Engineer: The target is a phage protein from Bacillus: MKVEALTITLRIDGKDKKFVTPDFISGKLFRSAAAIAEDFESNDTDRLFTEKQNEFVCNVFGNKFTLDQFEEGIDSRLAGRTIYATANYVLGNITEASALLNPNQNADGEEPGE

The starting design is a 68-residue minibinder: NVELSQDELFFLMLRVFRAVRRRVYRRVYRLAGEEGISEEEVEEFIQEILARIRRILLRIFARLVNSQ

The predicted pose of the binder on its target:
């Protein structure tokens, strides 16, 4: 069964470009993903949006964009969700990652109060 | 305007998750200490609970975003 790819959009050279995660993501990124998710889930905002977290996103997307391109091209209102979603994606929390970045596609149409 | 932006909803969700996580840790460790359960088993159990809470909170987040 294929794992759904995670997609992000960056503004590069005045145009929106879409990037998807590669088919293979190295297991060495797992510790970084766990640490980043922990920072989001257990701490105040002071440890968020670090260069290390931005580099992690670049690495997960196969370095198809540079750190500068990510930092300049990511919408400020999406930056946190993008980092957190990418960490969840690497940890195997694919549904959660998709819900963060593509809420329309991942609302499932389910109504919890049924 | 009383609506929250997607960014505001995301950070609100994280704030709720952090508060719940803190309470889950405190309560499970207290109970586990009384029963002599290993730290490794306690952490595994906590992560299962947090995974379910994460899923619920993100579903609510997506639904609130789509309500706009």
């Amino acid at each position: 069964m294929k794992v759904e790819a995670l997609t992000i959009t960056l503004r590069i050279d005045g145009k929106d470009k879409k990037f998807v995660t590669p088919d293979f993501i190295s297991g060495k990124l797992f510790r970084s993903a766990a640490a980043i998710a922990e920072d989001f889930e257990s701490n105040d905002t002071d440890r968020l949006f670090t260069e290390k977290q931005n580099e992690f996103v670049c690495n997960v997307f196969g370095n198809k964009f540079t750190l500068d391109q990510f930092e300049e091209g990511i919408d400020s209102r999406l930056a946190g969700r993008t980092i957190y979603a990418t960490a969840n994606y690497v940890l195997g929390n694919i549904t959660e990652a998709s819900a963060l970045l593509n809420p329309n596609q991942n609302a499932d149409g389910e109504e919890p109060g049924e | 305007n009383v609506e929250l932006s997607q960014d505001e909803l995301f950070f609100l969700m994280l704030r709720v998750f952090r508060a719940v996580r803190r309470r889950v840790y405190r309560r499970v460790y207290r109970l586990a200490g009384e029963e002599g359960i290993s730290e490794e088993e306690v952490e595994e159990f906590i992560q299962e609970i947090l995974a379910r809470i994460r899923r619920i909170l993100l579903r609510i987040f997506a639904r609130l975003v789509n309500s706009q």

Where do they meet?

Analyst: Nothing here comes from an assay; all structures and effects on binding are model predictions. The binder's first helix lies against target F40, F49, G80, R81 and Y84, with acidic E38 and E41 alongside. Its second helix runs past target E96, L100 and P103 toward an acidic tail. This design is our first reference, and any variant that beats the reference replaces it.

Engineer: Take F10→Y/R55→P/R63→E/N66→R. Binder F10 nestles among target F40, G80, R81, Y84 and L100, R55 grazes target E96, R63 has no steady partner, and N66 hydrogen-bonds to the target's P103 backbone. Is predicted binding enhanced?

Analyst: No, greatly diminished. The variant cannot be placed reliably on the target. Proline may break the second helix, or tyrosine's hydroxyl may fit poorly, but the mutations' effects cannot be separated.

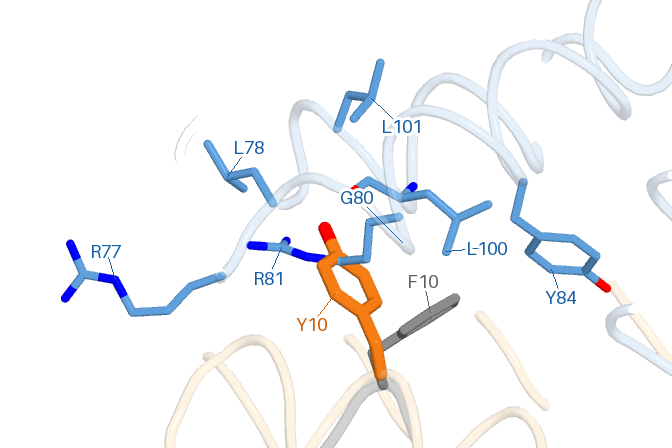
F10→Y overlaid on the reference pose near target R81, Y84 and L100, with the old side chain gray, the new one orange and target residues blue. Only one of the repeated predictions is pictured each time, with dashes for its possible hydrogen bonds; only those that persist from model to model count as bonds in the text.

Engineer: Binder F17 rests against target E41. Should F17→D be considered a downgrade from the reference?

Analyst: Yes, a large predicted downgrade, with no dependable bound arrangement. Aspartate removes a broad packing surface and probably repels the target's glutamate.

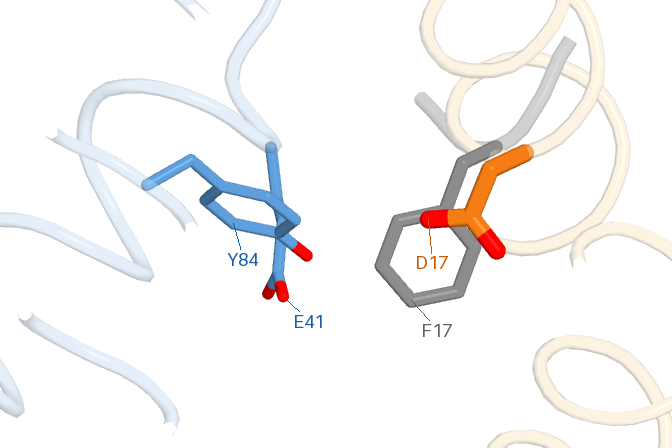
F17→D beside target E41 and Y84.

Engineer: F10→Q alone replaces the ring lying between target F40, Y84 and L100. Does it improve binding?

Analyst: No, it makes predicted binding much worse, and no convincing complex emerges. A flexible, polar amide is probably a poor filling for this largely nonpolar pocket.

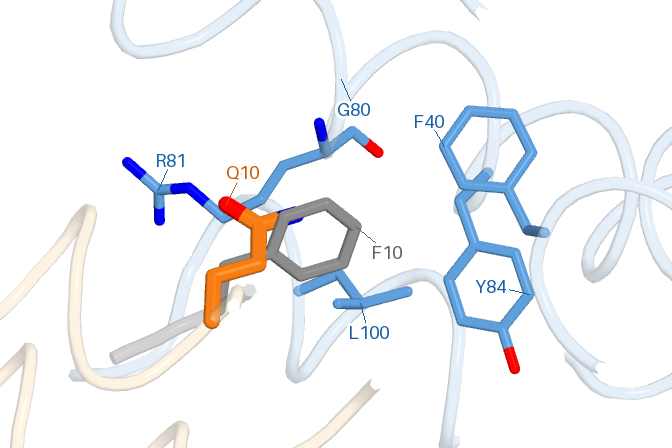
F10→Q overlaid on the reference pose, among target F40, G80, R81, Y84 and L100.

Engineer: Good or bad for binding: Q6→F/D7→Y/R54→G/F61→E? Binder Q6 and F61 touch target R81, D7 touches target R77, and R54 forms a salt bridge with target E41.

Analyst: Very bad, in the prediction. The binder's placement becomes uncertain. Glycine cannot make that bridge and may loosen the helix, though any of the other mutations could contribute.

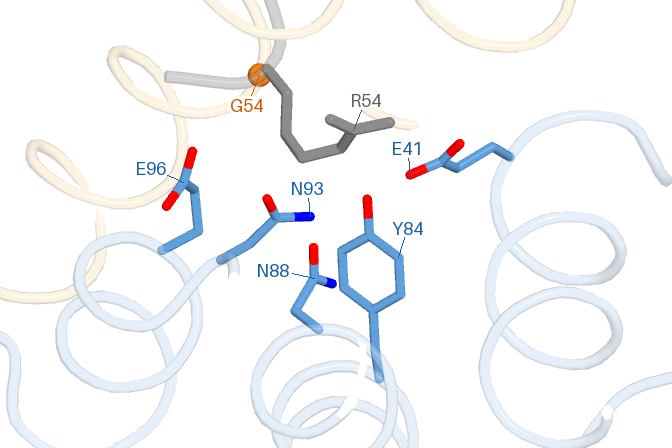
R54→G overlaid on the reference pose, near target E41, Y84 and E96.

Engineer: Binder R63, on the second helix, makes no lasting target contact. State whether R63→I is favourable or unfavourable.

Analyst: Neither; it looks neutral in the model, so R63 stays. Isoleucine finds no partner either, which may explain the indifference, although binder R55 settles against target E96.

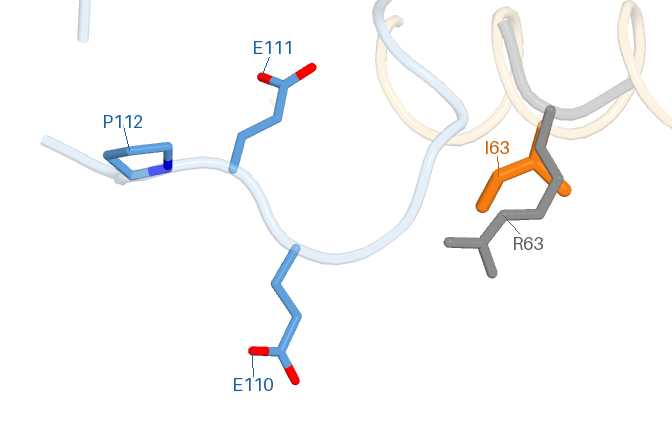
R63→I with target E110, E111 and P112.

Engineer: Binder V65 leans on target P103. Should I expect V65→W to leave binding intact, or change it?

Analyst: Expect it to stay intact, so the reference stands. Tryptophan meets the same proline. Contacts elsewhere may cancel out: binder M13 gains target Y84, for example, while binder F61 loses target R81.

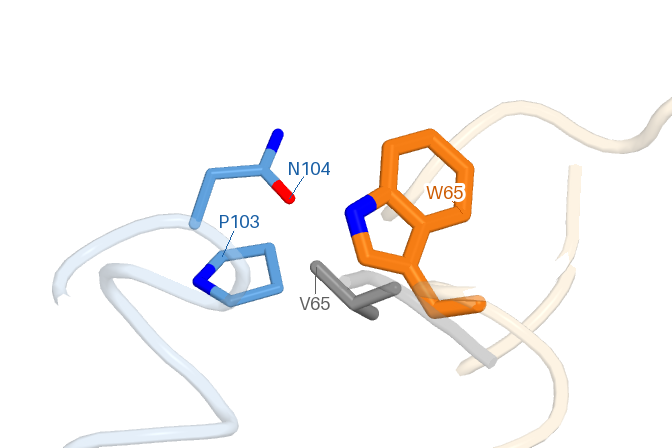
V65→W near target P103 and N104, with the old binder overlaid on the new pose.

Engineer: Binder L58 sits against target E96 and L100. Is binding enhanced by the L58→I variant?

Analyst: Yes, predicted binding is enhanced, and this becomes the reference. Isoleucine keeps the same partners, while binder R18 and R54 lose some contacts. Its shape may fit better, but the contacts do not explain the gain.

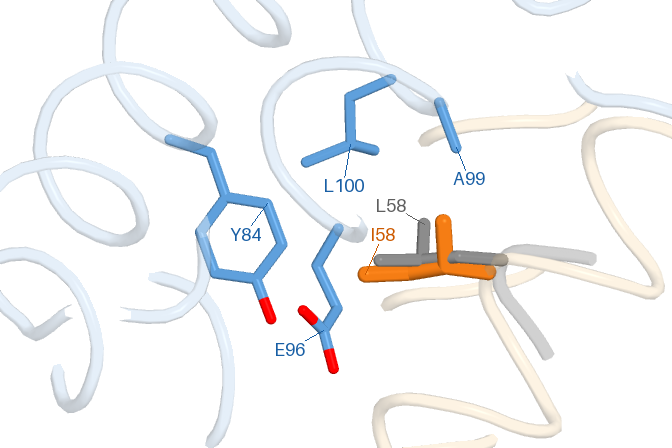
L58→I among target Y84, E96, A99 and L100.

Engineer: Binder L14 spans target F40 and Y84. Would L14→V count as a downgrade?

Analyst: Yes, a predicted downgrade. Valine keeps target F40 but loses Y84, probably because it is too short to reach both rings. Binder F11 also shifts from target F49 to L48.

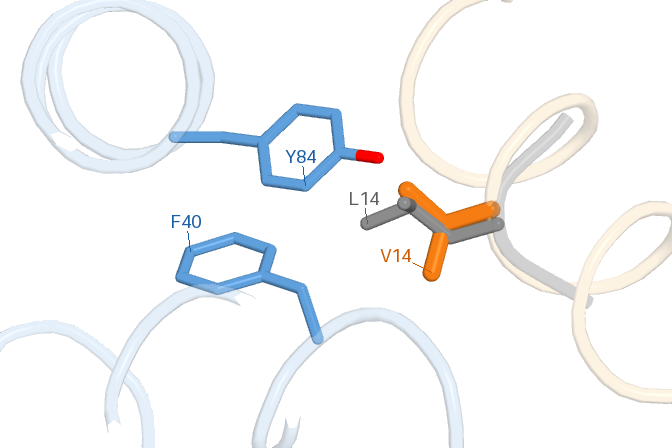
L14→V beside target F40 and Y84.

Engineer: Binder Q6 hydrogen-bonds to target R81. Does Q6→E improve binding?

Analyst: Yes, according to the model, and it joins I58 in the reference. Glutamate forms a salt bridge with that arginine, likely helping by adding charge attraction at much the same reach. Binder F61 also picks up target L100.

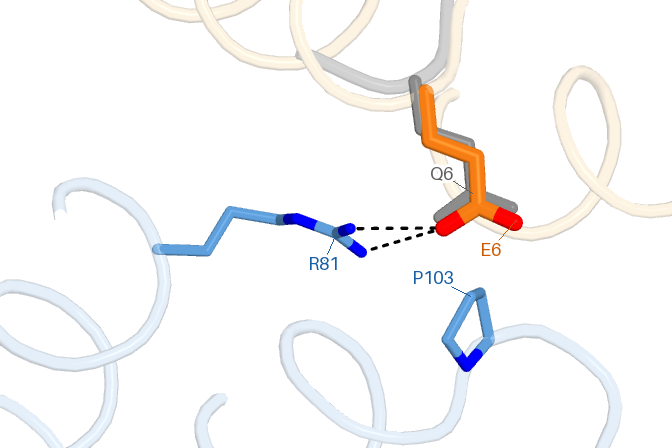
Q6→E with target R81 and P103.

Engineer: Next door, binder D7 lies against target R77. Good or bad for binding: D7→W?

Analyst: Predicted to be bad, so D7 stays. Tryptophan still touches that arginine but gains no other partner. A small acid plausibly suits this positive neighbour better than a bulky neutral ring.

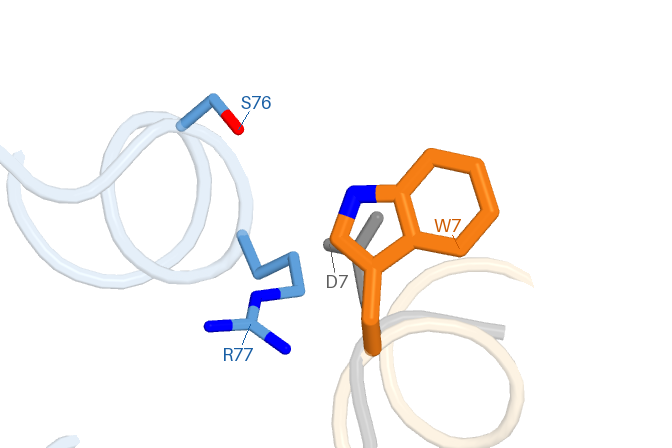
D7→W beside target S76 and R77.

Engineer: In the current reference, binder F11 touches target L48. Is F11→W favourable or unfavourable?

Analyst: Favourable in the prediction, and it is carried forward. Tryptophan reaches target F40, L48, F49 and G80, so its larger ring seems to fill this hydrophobic patch more completely. Binder R18 also gains a hydrogen bond to the target's S42 backbone.

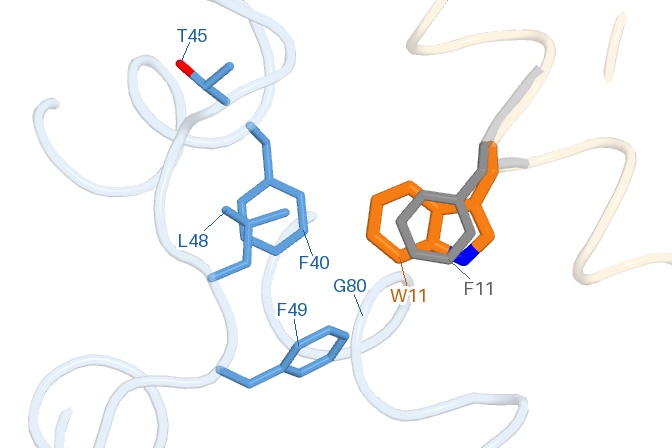
F11→W among target F40, L48, F49 and G80.

Engineer: Consider V20→I/I37→L/R59→F/N66→R. Binder V20 and I37 have no steady target contact, R59 brushes target E111, and N66 bonds to the target's P103 backbone while touching its N104 and A107. Should I expect binding to hold or change?

Analyst: Expect a change for the better; the whole set enters the reference. Binder F59 lies against target E111 and P112, while binder R66 keeps the backbone bond. Better packing against the tail may help, but no single mutation can be credited.

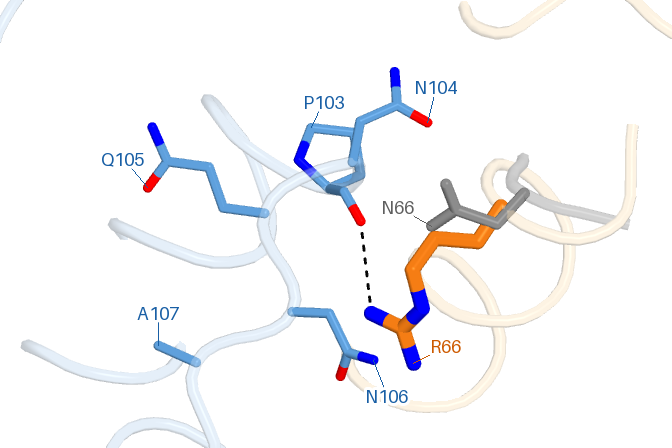
N66→R near target P103, N104 and A107.

Engineer: Binder M13 only skims target Y84 and L100. Is binding enhanced by M13→H?

Analyst: No, predicted binding is essentially unaltered, and M13 stays. Histidine skims the same residues, suggesting a peripheral position. Binder F59 gains target T95 and A99 without evident benefit.

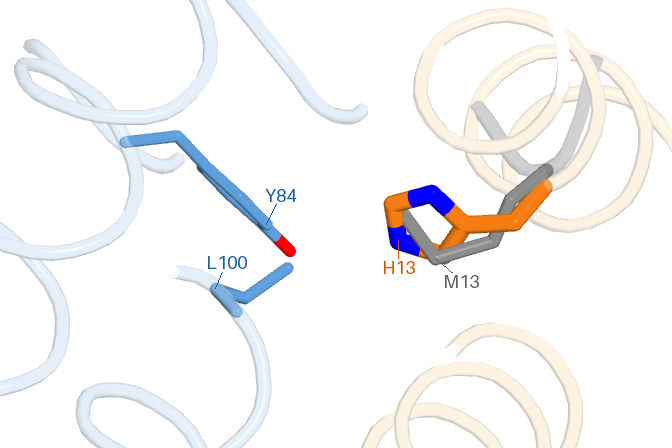
M13→H beside target Y84 and L100.

Engineer: Binder F10 now contacts target G80, R81, Y84 and L100. Should F10→L be considered a downgrade?

Analyst: Yes, a severe one in the model. Leucine retains only target R81, and binder R18 loses its bond to the target's F40 backbone. Together with the glutamine result, this suggests the pocket needs phenylalanine's size and flat shape, beyond mere hydrophobicity.

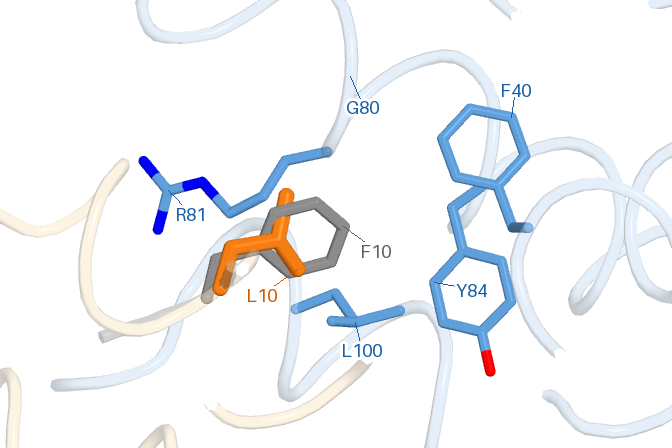
F10→L among target F40, G80, R81, Y84 and L100.

Engineer: N1→S/E3→R/Q47→A/I60→A alters the binder's opening loop and second helix, all at positions without steady target contact. Does it improve binding?

Analyst: Yes, it is predicted to, and it becomes the reference. The new residues also lack steady contacts, but binder R55 now hydrogen-bonds to target T95 and touches target E110. Binder F59 gains target T95, while binder R66 loses packing against target P103. The benefit is presumably indirect, and its source is unresolved.

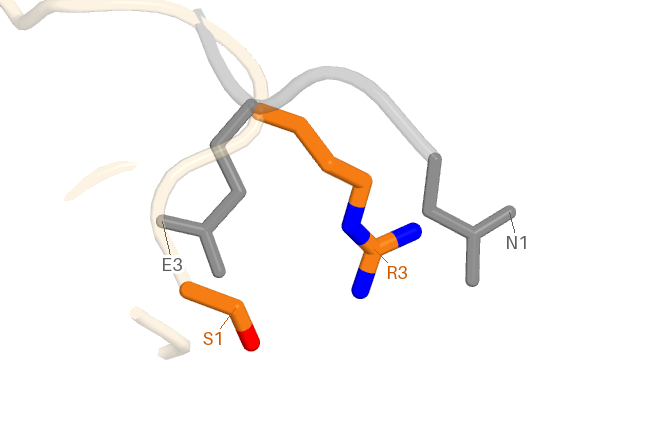
N1→S/E3→R, with the old binder overlaid on the new pose and no target residue near enough to draw.

Engineer: Binder I58 rests on target E96 and L100. Should I expect I58→V to leave binding intact, or change it?

Analyst: The prediction leaves it intact, so I58 stays. Valine holds both partners, and binder M13 gains target L100. Valine and isoleucine both branch next to the backbone, unlike leucine, so branching may matter more here than length.

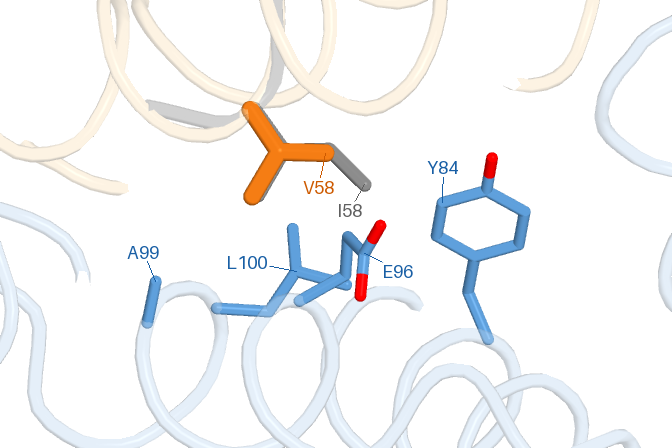
I58→V among target Y84, E96, A99 and L100.

Engineer: Which design is best overall?

Analyst: The one carrying N1→S/E3→R/Q6→E/F11→W/V20→I/I37→L/Q47→A/L58→I/R59→F/I60→A/N66→R. It is predicted to be far better than the start, with a confidently modelled interface: SVRLSEDELFWLMLRVFRAIRRRVYRRVYRLAGEEGLSEEEVEEFIAEILARIRRILIFAFARLVRSQ

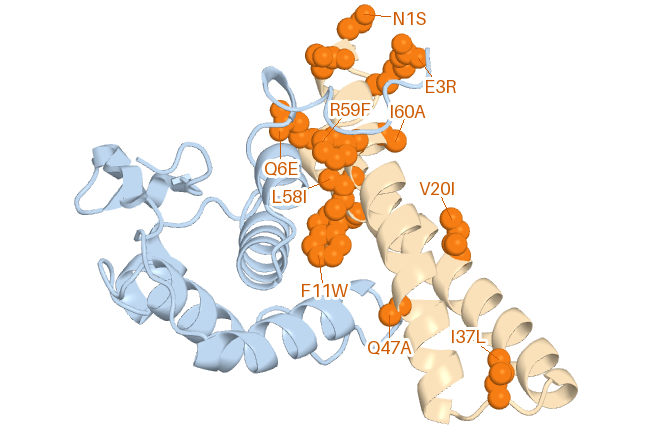
The final complex, with the target pale blue, the binder pale orange and side chains that differ from the start as orange spheres.

Engineer: What does this target want from a binder?

Analyst: The predictions favour a closely fitted hydrophobic centre. On the binder's first helix, that means phenylalanine at 10 against target G80, R81, Y84 and L100, tryptophan at 11 against target F40, L48 and F49, and leucine at 14 spanning target F40 and Y84. On the second, isoleucine or valine at 58 suits target E96 and L100.

Around that centre they favour complementary charge, most clearly glutamate at 6 facing target R81. In the final model, binder R21 and R54 pair with target E38 and E41, binder R55 with target E96 and E110, and binder R63 and R66 with target D108, while binder F59 lies along the tail. The individual value of these contacts is not established.

The predictions argue against shrinking binder positions 10 or 14, making 10 polar, or putting an acid at 17 beside target E41. Added bulk is favoured where it reaches new nonpolar surface: tryptophan is predicted to help at 11, make little difference at 65 and hurt at 7.